Biochemist: The target is a winged helix-turn-helix transcriptional regulator from Gemmatimonadales, or possibly one domain of it: MVWQRTVRAALADVGLTHAQFALLASAGWLEGQGADRGGEPVTQALVAAHARTDAVMTSEVLRTLERKVLIRRLPHPTDARAKRIALTPTGRRLVRRAVALVEAADEAFFGARGPELEALARLLCAGGS

The starting design is a 63-residue minibinder: PSPEDRVFDMKENEPMAYAKLAAYALRDLLRAGKITRAERDRLLEEAYEIGGMNPEADPPPRQ

Modelled complex:
């Protein structure tokens, strides 16, 4: 699909696959919401649930992000056998840049879809109650 | 195929792209005053559910 190729090309500029971006961004978002979650540690399970990604793929991608030094796996504060996920400063900078690139790719792709946008807008407006 | 046919095909075969298209269509409707913010938020959630997406991980375009 052309949209997915466009997004992949934008992410390639920063060395990320879409899966790597999605999980890095999910981890970053969860980390930033720590206070709202009562200080709950960011775990692999939370990242997988937030990104809607299966456990096997999540584990593989997070290991890759750790090898790239974009995240760290740190001791869990209350469970010595568990780990929590934290972004490195490099990881935080990279995800912010990647979000901007993906947003630009989305604007470019969907800006070229005027007829589809208008059709969907009509359908959503008529169907809304 | 008509634009409507292409939207239907996208919803069936490319649900993530469909969800993003819906996010942009809803932004246009909101900007035009044709829906309220509450309606936009509800419809966006429905579209993102179809796409298997989370708005916190894939934020919609800003108004």
């Amino acid at each position: 699909m052309v949209w997915q190729r466009t997004v992949r090309a934008a992410l390639a500029d920063v060395g990320l696959t879409h899966a790597q971006f999605a999980l890095l961004a999910s981890a970053g978002w969860l980390e930033g919401q720590g206070a709202d979650r009562g200080g709950e540690p960011v775990t692999q399970a939370l990242v997988a649930a937030h990104a809607r990604t299966d456990a096997v793929m999540t584990s593989e991608v997070l290991r890759t992000l750790e090898r790239k030094v974009l995240i760290r796996r740190l001791p869990h504060p209350t469970d010595a056998r568990a780990k929590r996920i934290a972004l490195t400063p490099t990881g935080r900078r990279l995800v912010r840049r990647a979000v901007a690139l993906v947003e630009a790719a989305d604007e470019a792709f969907f800006g070229a879809r005027g007829p589809e946008l208008e059709a969907l807008a009509r359908l959503l407006c008529a169907g809304g109650s | 195929p008509s634009p409507e046919d292409r939207v239907f095909d996208m919803k069936e075969n490319e649900p993530m792209a469909y969800a993003k298209l819906a996010a942009y269509a809803l932004r246009d409707l909101l900007r035009a005053g044709k829906i309220t913010r509450a309606e936009r938020d509800r419809l966006l959630e429905e579209a993102y559910e179809i796409g298997g997406m989370n708005p916190e991980a894939d934020p919609p375009p800003r108004q």

How does it sit?

Structural biologist: Every structure and binding effect here is computed, not measured. The binder's second helix lies along target Trp3, Phe110, Leu117, Leu120 and Leu124. Its first helix forms salt bridges with target Glu116 and Arg122, and its tail loop reaches target Trp29, His50 and Arg52. Each variant is compared with the template, the best design so far.

Biochemist: Is mutating binder Leu26 to Asp harmful or helpful?

Structural biologist: Very harmful, the prediction says. Leu26, in the second helix, rests against target Leu124, whereas the Asp variant finds no reliable pose. Burying a charge against leucine is probably costly.

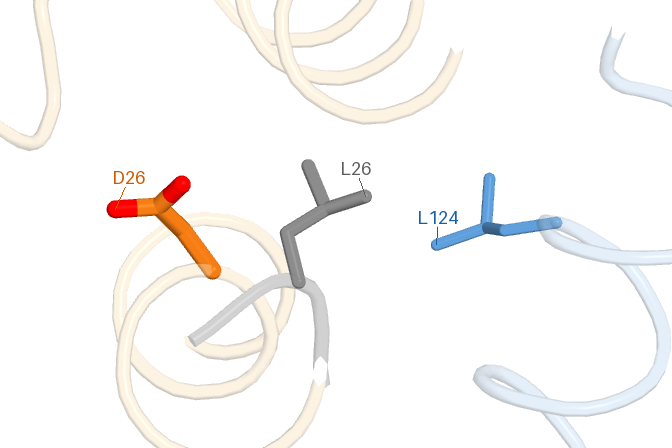
Leu26 to Asp overlaid on the template's pose near target Leu124, with the old side chain gray, the new one orange and target residues blue. Each close-up shows one of several predicted models, with close polar atoms joined by dashes; the text counts only contacts that most of the models share.

Biochemist: Does Gly52 to Phe gain affinity?

Structural biologist: No, predicted affinity is about unchanged. The loop glycine's backbone hydrogen-bonds to target Arg52. Phe only grazes that residue, so the ring seems to find little to grip.

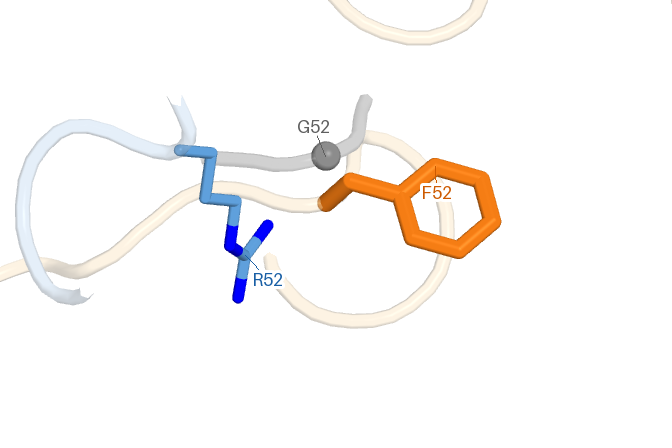
Gly52 to Phe beside target Arg52.

Biochemist: Does Tyr24 to Ala weaken or strengthen the grip?

Structural biologist: It weakens the modelled grip. From the second helix, Tyr24 covers target Asp106, Glu107 and Phe110, while Ala reaches only Phe110. The pose shifts and binder Arg27 loses its salt bridge to target Glu107, suggesting that the ring helps seat the helix.

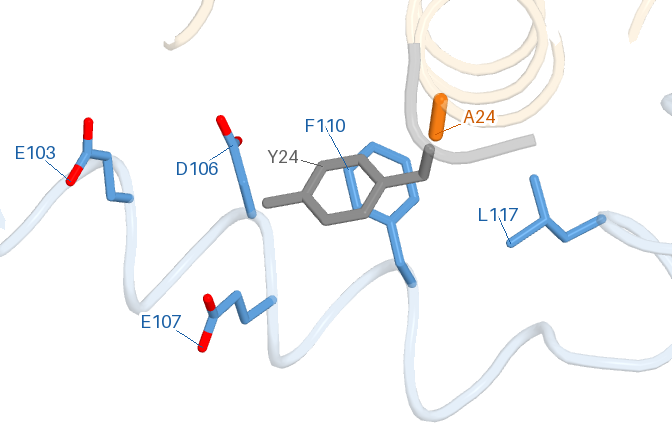
Tyr24 to Ala near target Asp106, Glu107 and Phe110.

Biochemist: Estimate whether binder Leu21 to Phe improves, impairs or maintains binding.

Structural biologist: It is predicted to impair it. Leu21, midway along the second helix, nestles among target Phe110, Glu116, Leu117 and Leu120. Phe loses Leu120, perhaps because a flat ring fits this hollow less well.

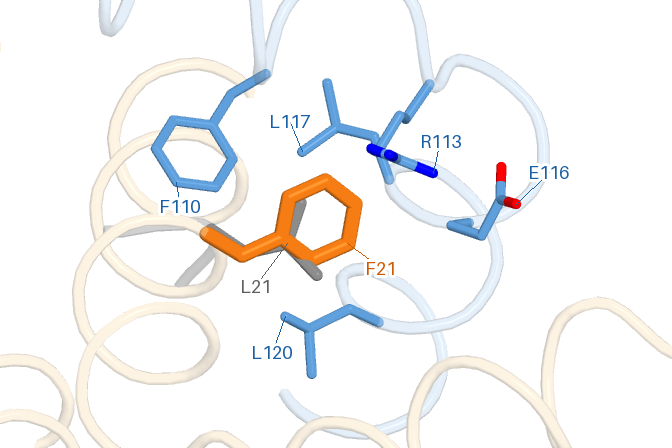
Leu21 to Phe among target Phe110, Glu116, Leu117 and Leu120.

Biochemist: Is binding gained or reduced with Arg42 to Glu?

Structural biologist: Neither, by the computation. Neither side chain at this third-helix position holds a lasting target contact, which may explain why reversing the charge matters little.

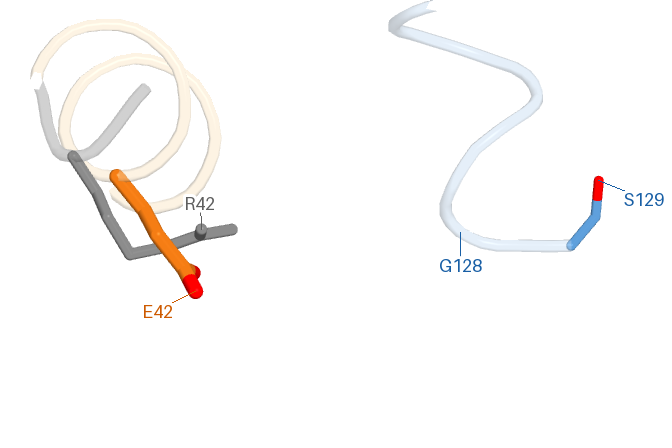
Arg42 to Glu near target Gly128 and Ser129.

Biochemist: Are Lys20 to Arg and Asp28 to Asn together harmful or helpful?

Structural biologist: Severely harmful, as modelled. In the second helix, Lys20 lies against target Trp3 and Phe110 and pairs with Asp106, while binder Asp28 just brushes target Leu117. The variant has no dependable pose, and neither mutation can be blamed individually.

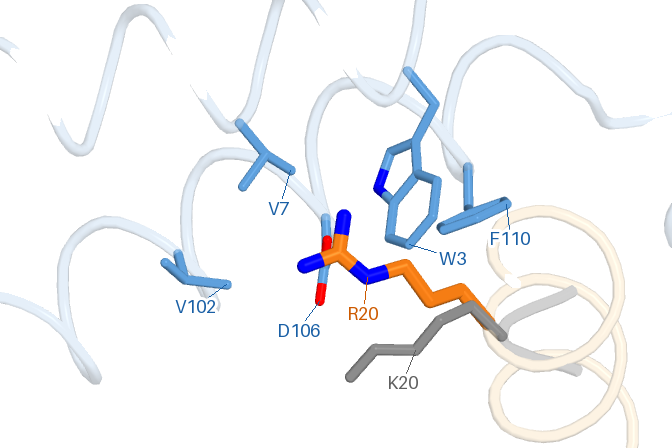
Lys20 to Arg overlaid on the template's pose near target Trp3, Asp106 and Phe110.

Biochemist: Does Met16 to Lys combined with Leu21 to Phe gain affinity?

Structural biologist: Yes, predicted affinity improves, and this becomes the template. Lys16, early in the second helix, leans on target Trp3 as Met did, while binder Phe21 keeps target Phe110 and Leu117 but loses Glu116 and Leu120. Binder Glu56 gains hydrogen bonds to target Trp29 and His50. Since Phe alone did worse, the lysine probably supplies the benefit, perhaps because its charge suits the tryptophan ring.

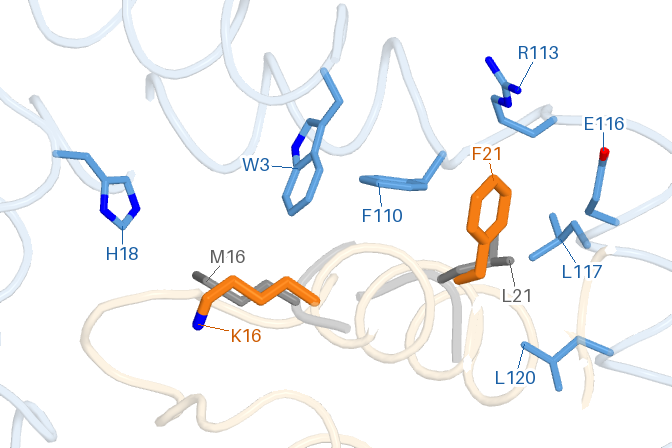
Met16 to Lys and Leu21 to Phe near target Trp3, Phe110 and Leu117.

Biochemist: Does Arg62 to Tyr loosen or tighten the hold?

Structural biologist: It loosens the predicted hold greatly. In this template, the tail's Arg62 forms a salt bridge with target Glu103. Tyr makes no stable contact, and binder Glu56 loses both hydrogen bonds, so the charge pair may anchor the tail.

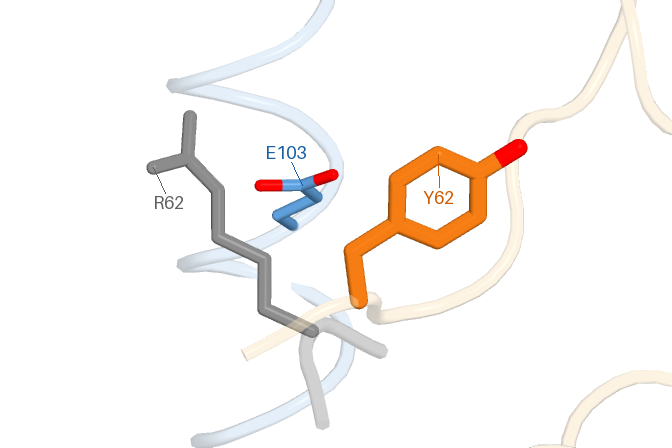
Arg62 to Tyr beside target Glu103.

Biochemist: What is your estimate for Ala17 to Val?

Structural biologist: It improves computed binding and joins the template. In the second helix, Ala17 only skims target Met1, Trp3 and Phe110. Val sits against Trp3, its extra methyl groups plausibly filling a gap.

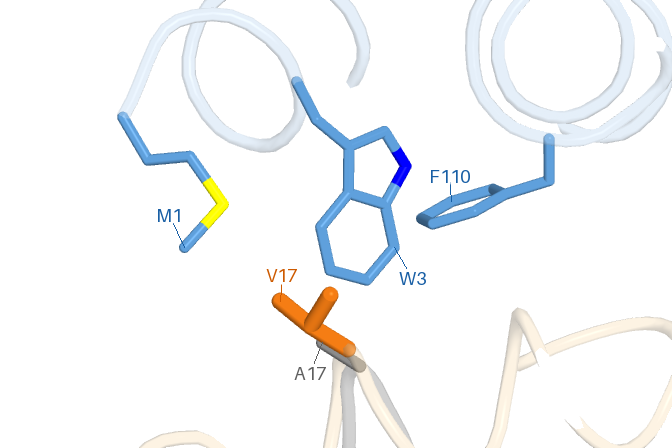
Ala17 to Val near target Met1, Trp3 and Phe110.

Biochemist: Is binding gained or reduced with Tyr18 to Glu?

Structural biologist: Sharply reduced, in the prediction. Tyr18, on the same helix, rests on target Leu120, and Glu yields no trustworthy pose. This hydrophobic surface seems to suit a ring better than a carboxylate.

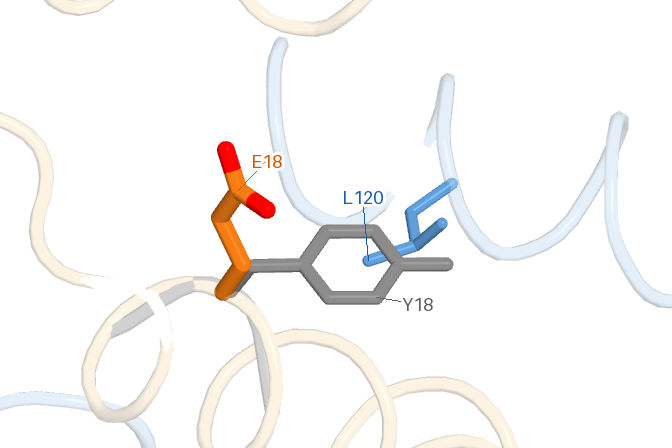
Tyr18 to Glu overlaid on the template's pose near target Leu120.

Biochemist: Is returning binder Phe21 to Leu harmful or helpful?

Structural biologist: Helpful, the model indicates, so the template now carries Leu21 with Lys16 and Val17. Leu keeps target Phe110 and Leu117 and recovers Glu116 and Leu120, while binder Ala25 gains target Leu117. That supports a better fit for leucine.

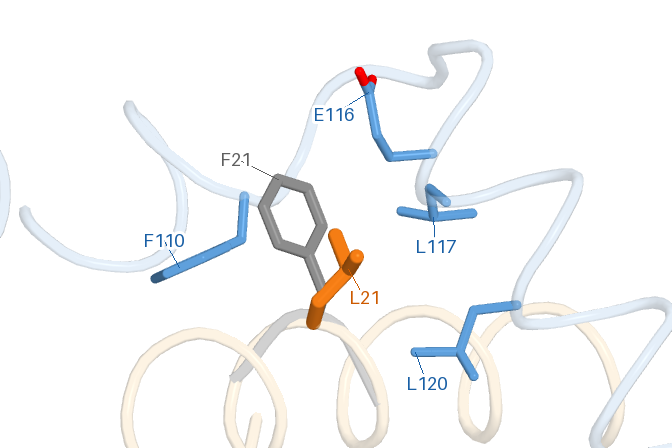
Phe21 to Leu among target Phe110, Glu116, Leu117 and Leu120.

Biochemist: Does Glu56 to Met raise affinity?

Structural biologist: No, it lowers predicted affinity. In the tail, Glu56 lies against target Ala25 and Trp29 and hydrogen-bonds to His50. Met touches all three but loses the hydrogen bond, which packing apparently cannot replace.

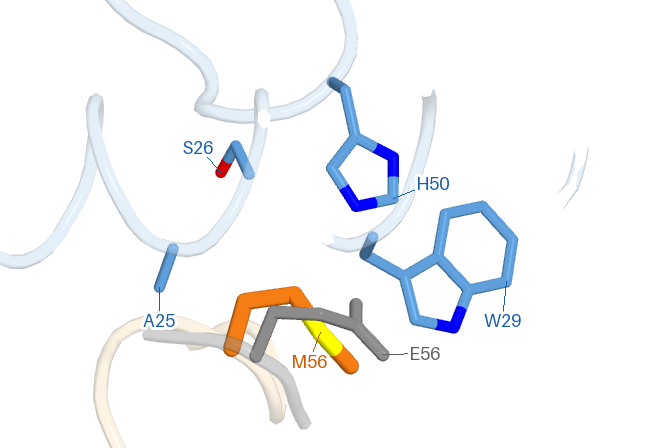
Glu56 to Met near target Ala25, Trp29 and His50.

Biochemist: Does Ala57 to Val weaken or strengthen the grip?

Structural biologist: It is expected to weaken it. Both residues meet target Ala22, but with Val, neighboring binder Glu56 loses target Ala25. New contacts appear elsewhere, yet the branched side chain may crowd the tail.

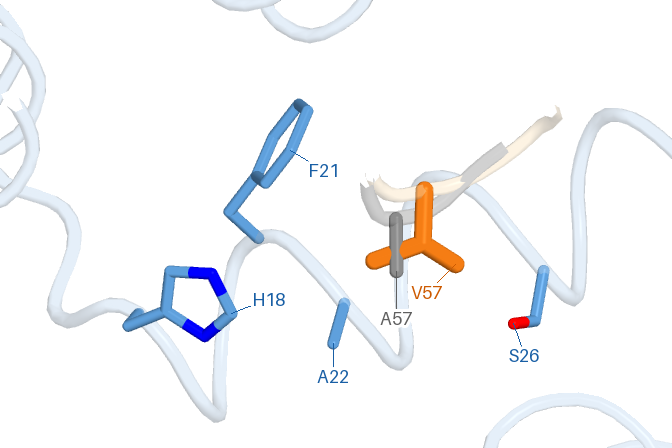
Ala57 to Val near target Phe21 and Ala22.

Biochemist: Would Met53 to Gly with Asp58 to Gln improve, impair or maintain binding?

Structural biologist: They impair modelled binding badly. In the tail, Met and Gly alike graze target Arg52, while Gln loses Asp58's faint contact with target His18. The pose shifts, and binder Tyr24 loses its hydrogen bonds to target Glu107. Such light contacts at the mutated sites don't explain the drop, and the two effects cannot be separated.

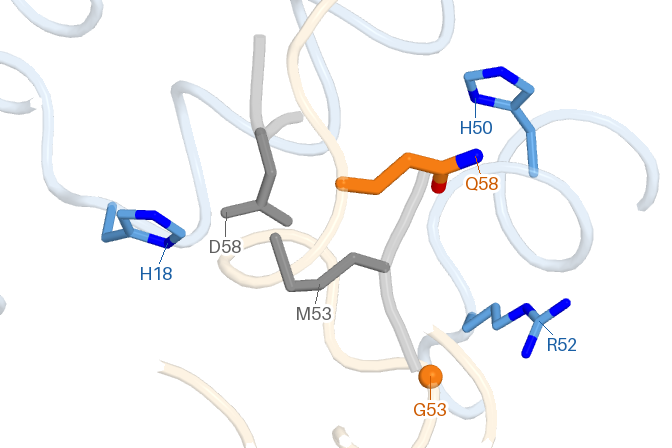
Met53 to Gly and Asp58 to Gln near target His18, His50 and Arg52.

Biochemist: Is binding gained or reduced with Glu56 to Asp?

Structural biologist: Greatly reduced, as computed. Asp hydrogen-bonds to both target Trp29 and His50 but loses Glu's contact with target Ala25, and binder Lys16 leaves target Trp3. The shorter side chain may make its bonds at the expense of fit elsewhere.

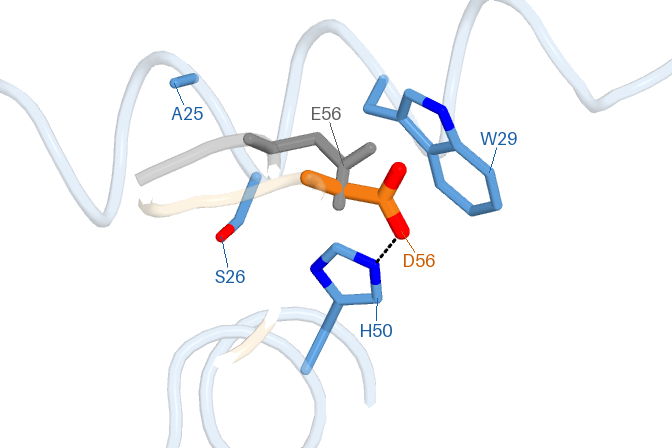
Glu56 to Asp near target Ala25, Trp29 and His50.

Biochemist: Is binder Leu21 to Met harmful or helpful?

Structural biologist: Neither, the prediction suggests, so Leu stays. Met retains target Phe110, Glu116, Leu117 and Leu120, presumably because its flexible hydrophobic chain fills the same space.

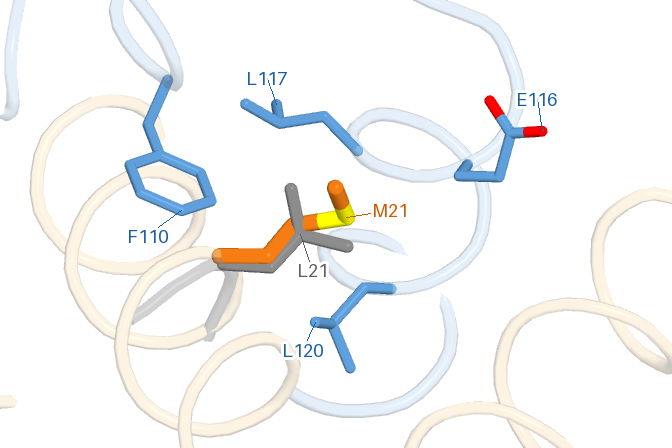
Leu21 to Met among target Phe110, Glu116, Leu117 and Leu120.

Biochemist: Does Ala57 to Thr gain affinity?

Structural biologist: No, computed affinity falls. Thr still meets target Ala22, but binder Glu56 again loses target Ala25. Since nonpolar Val also does worse, branching or bulk is a likelier cause than polarity.

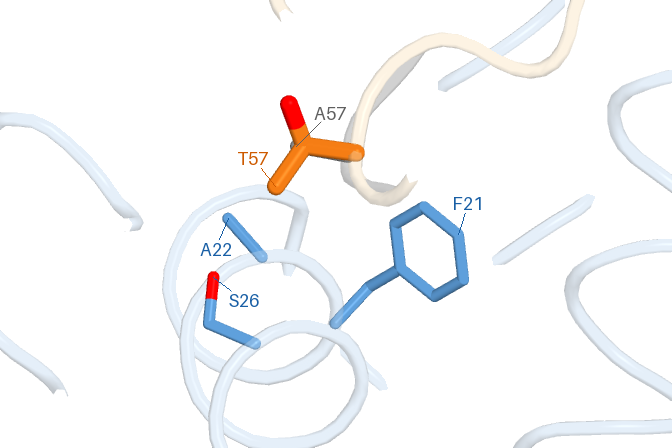
Ala57 to Thr near target Phe21, Ala22 and Ser26.

Biochemist: Does Leu26 to Trp loosen or tighten the hold?

Structural biologist: It loosens the predicted hold. Trp keeps target Leu124 and adds Leu120, but binder Ala25 and Leu29 lose target Ala121 and Cys125, respectively. The large ring may wedge the helices apart.

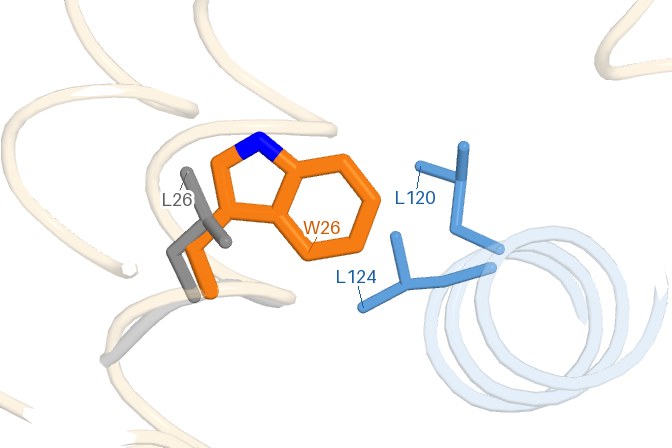
Leu26 to Trp beside target Leu120 and Leu124.

Biochemist: Which design is best overall?

Structural biologist: The one carrying Met16 to Lys and Ala17 to Val, which is predicted to bind far better than the start, with a confidently modelled interface: PSPEDRVFDMKENEPKVYAKLAAYALRDLLRAGKITRAERDRLLEEAYEIGGMNPEADPPPRQ

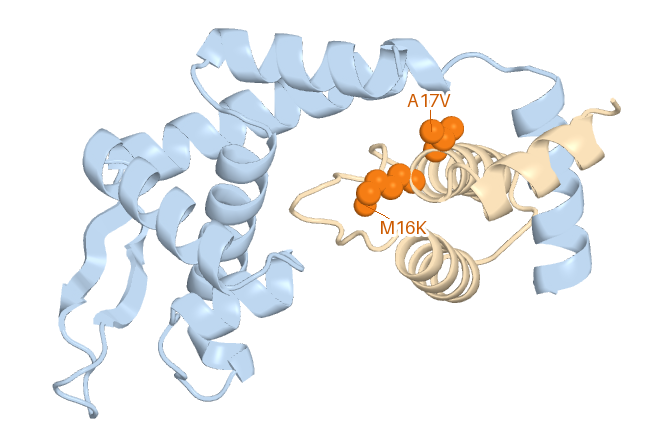
The final complex, with the target pale blue, the binder pale orange and side chains that differ from the start as orange spheres.

Biochemist: What does this target want from a binder?

Structural biologist: The predictions favor a closely fitted second helix. That means Lys16 and Val17 against target Trp3, Tyr18 on target Leu120, Leu or Met at 21 beside target Phe110 and Leu117, Tyr24 across target Asp106 and Glu107, and Leu26 on target Leu124. Lys20 pairs with target Asp106, though it is never varied alone.

In the tail, they favor Glu56 reaching target His50, a small Ala57 against target Ala22, and Arg62 pairing with target Glu103. Binder positions 42 and 52 tolerate the mutations tried. The predictions argue against acids at binder positions 18 and 26, large rings at 21 and 26, branching at 57, shortening the side chains at 24 or 56, and giving up the tail's polar contacts.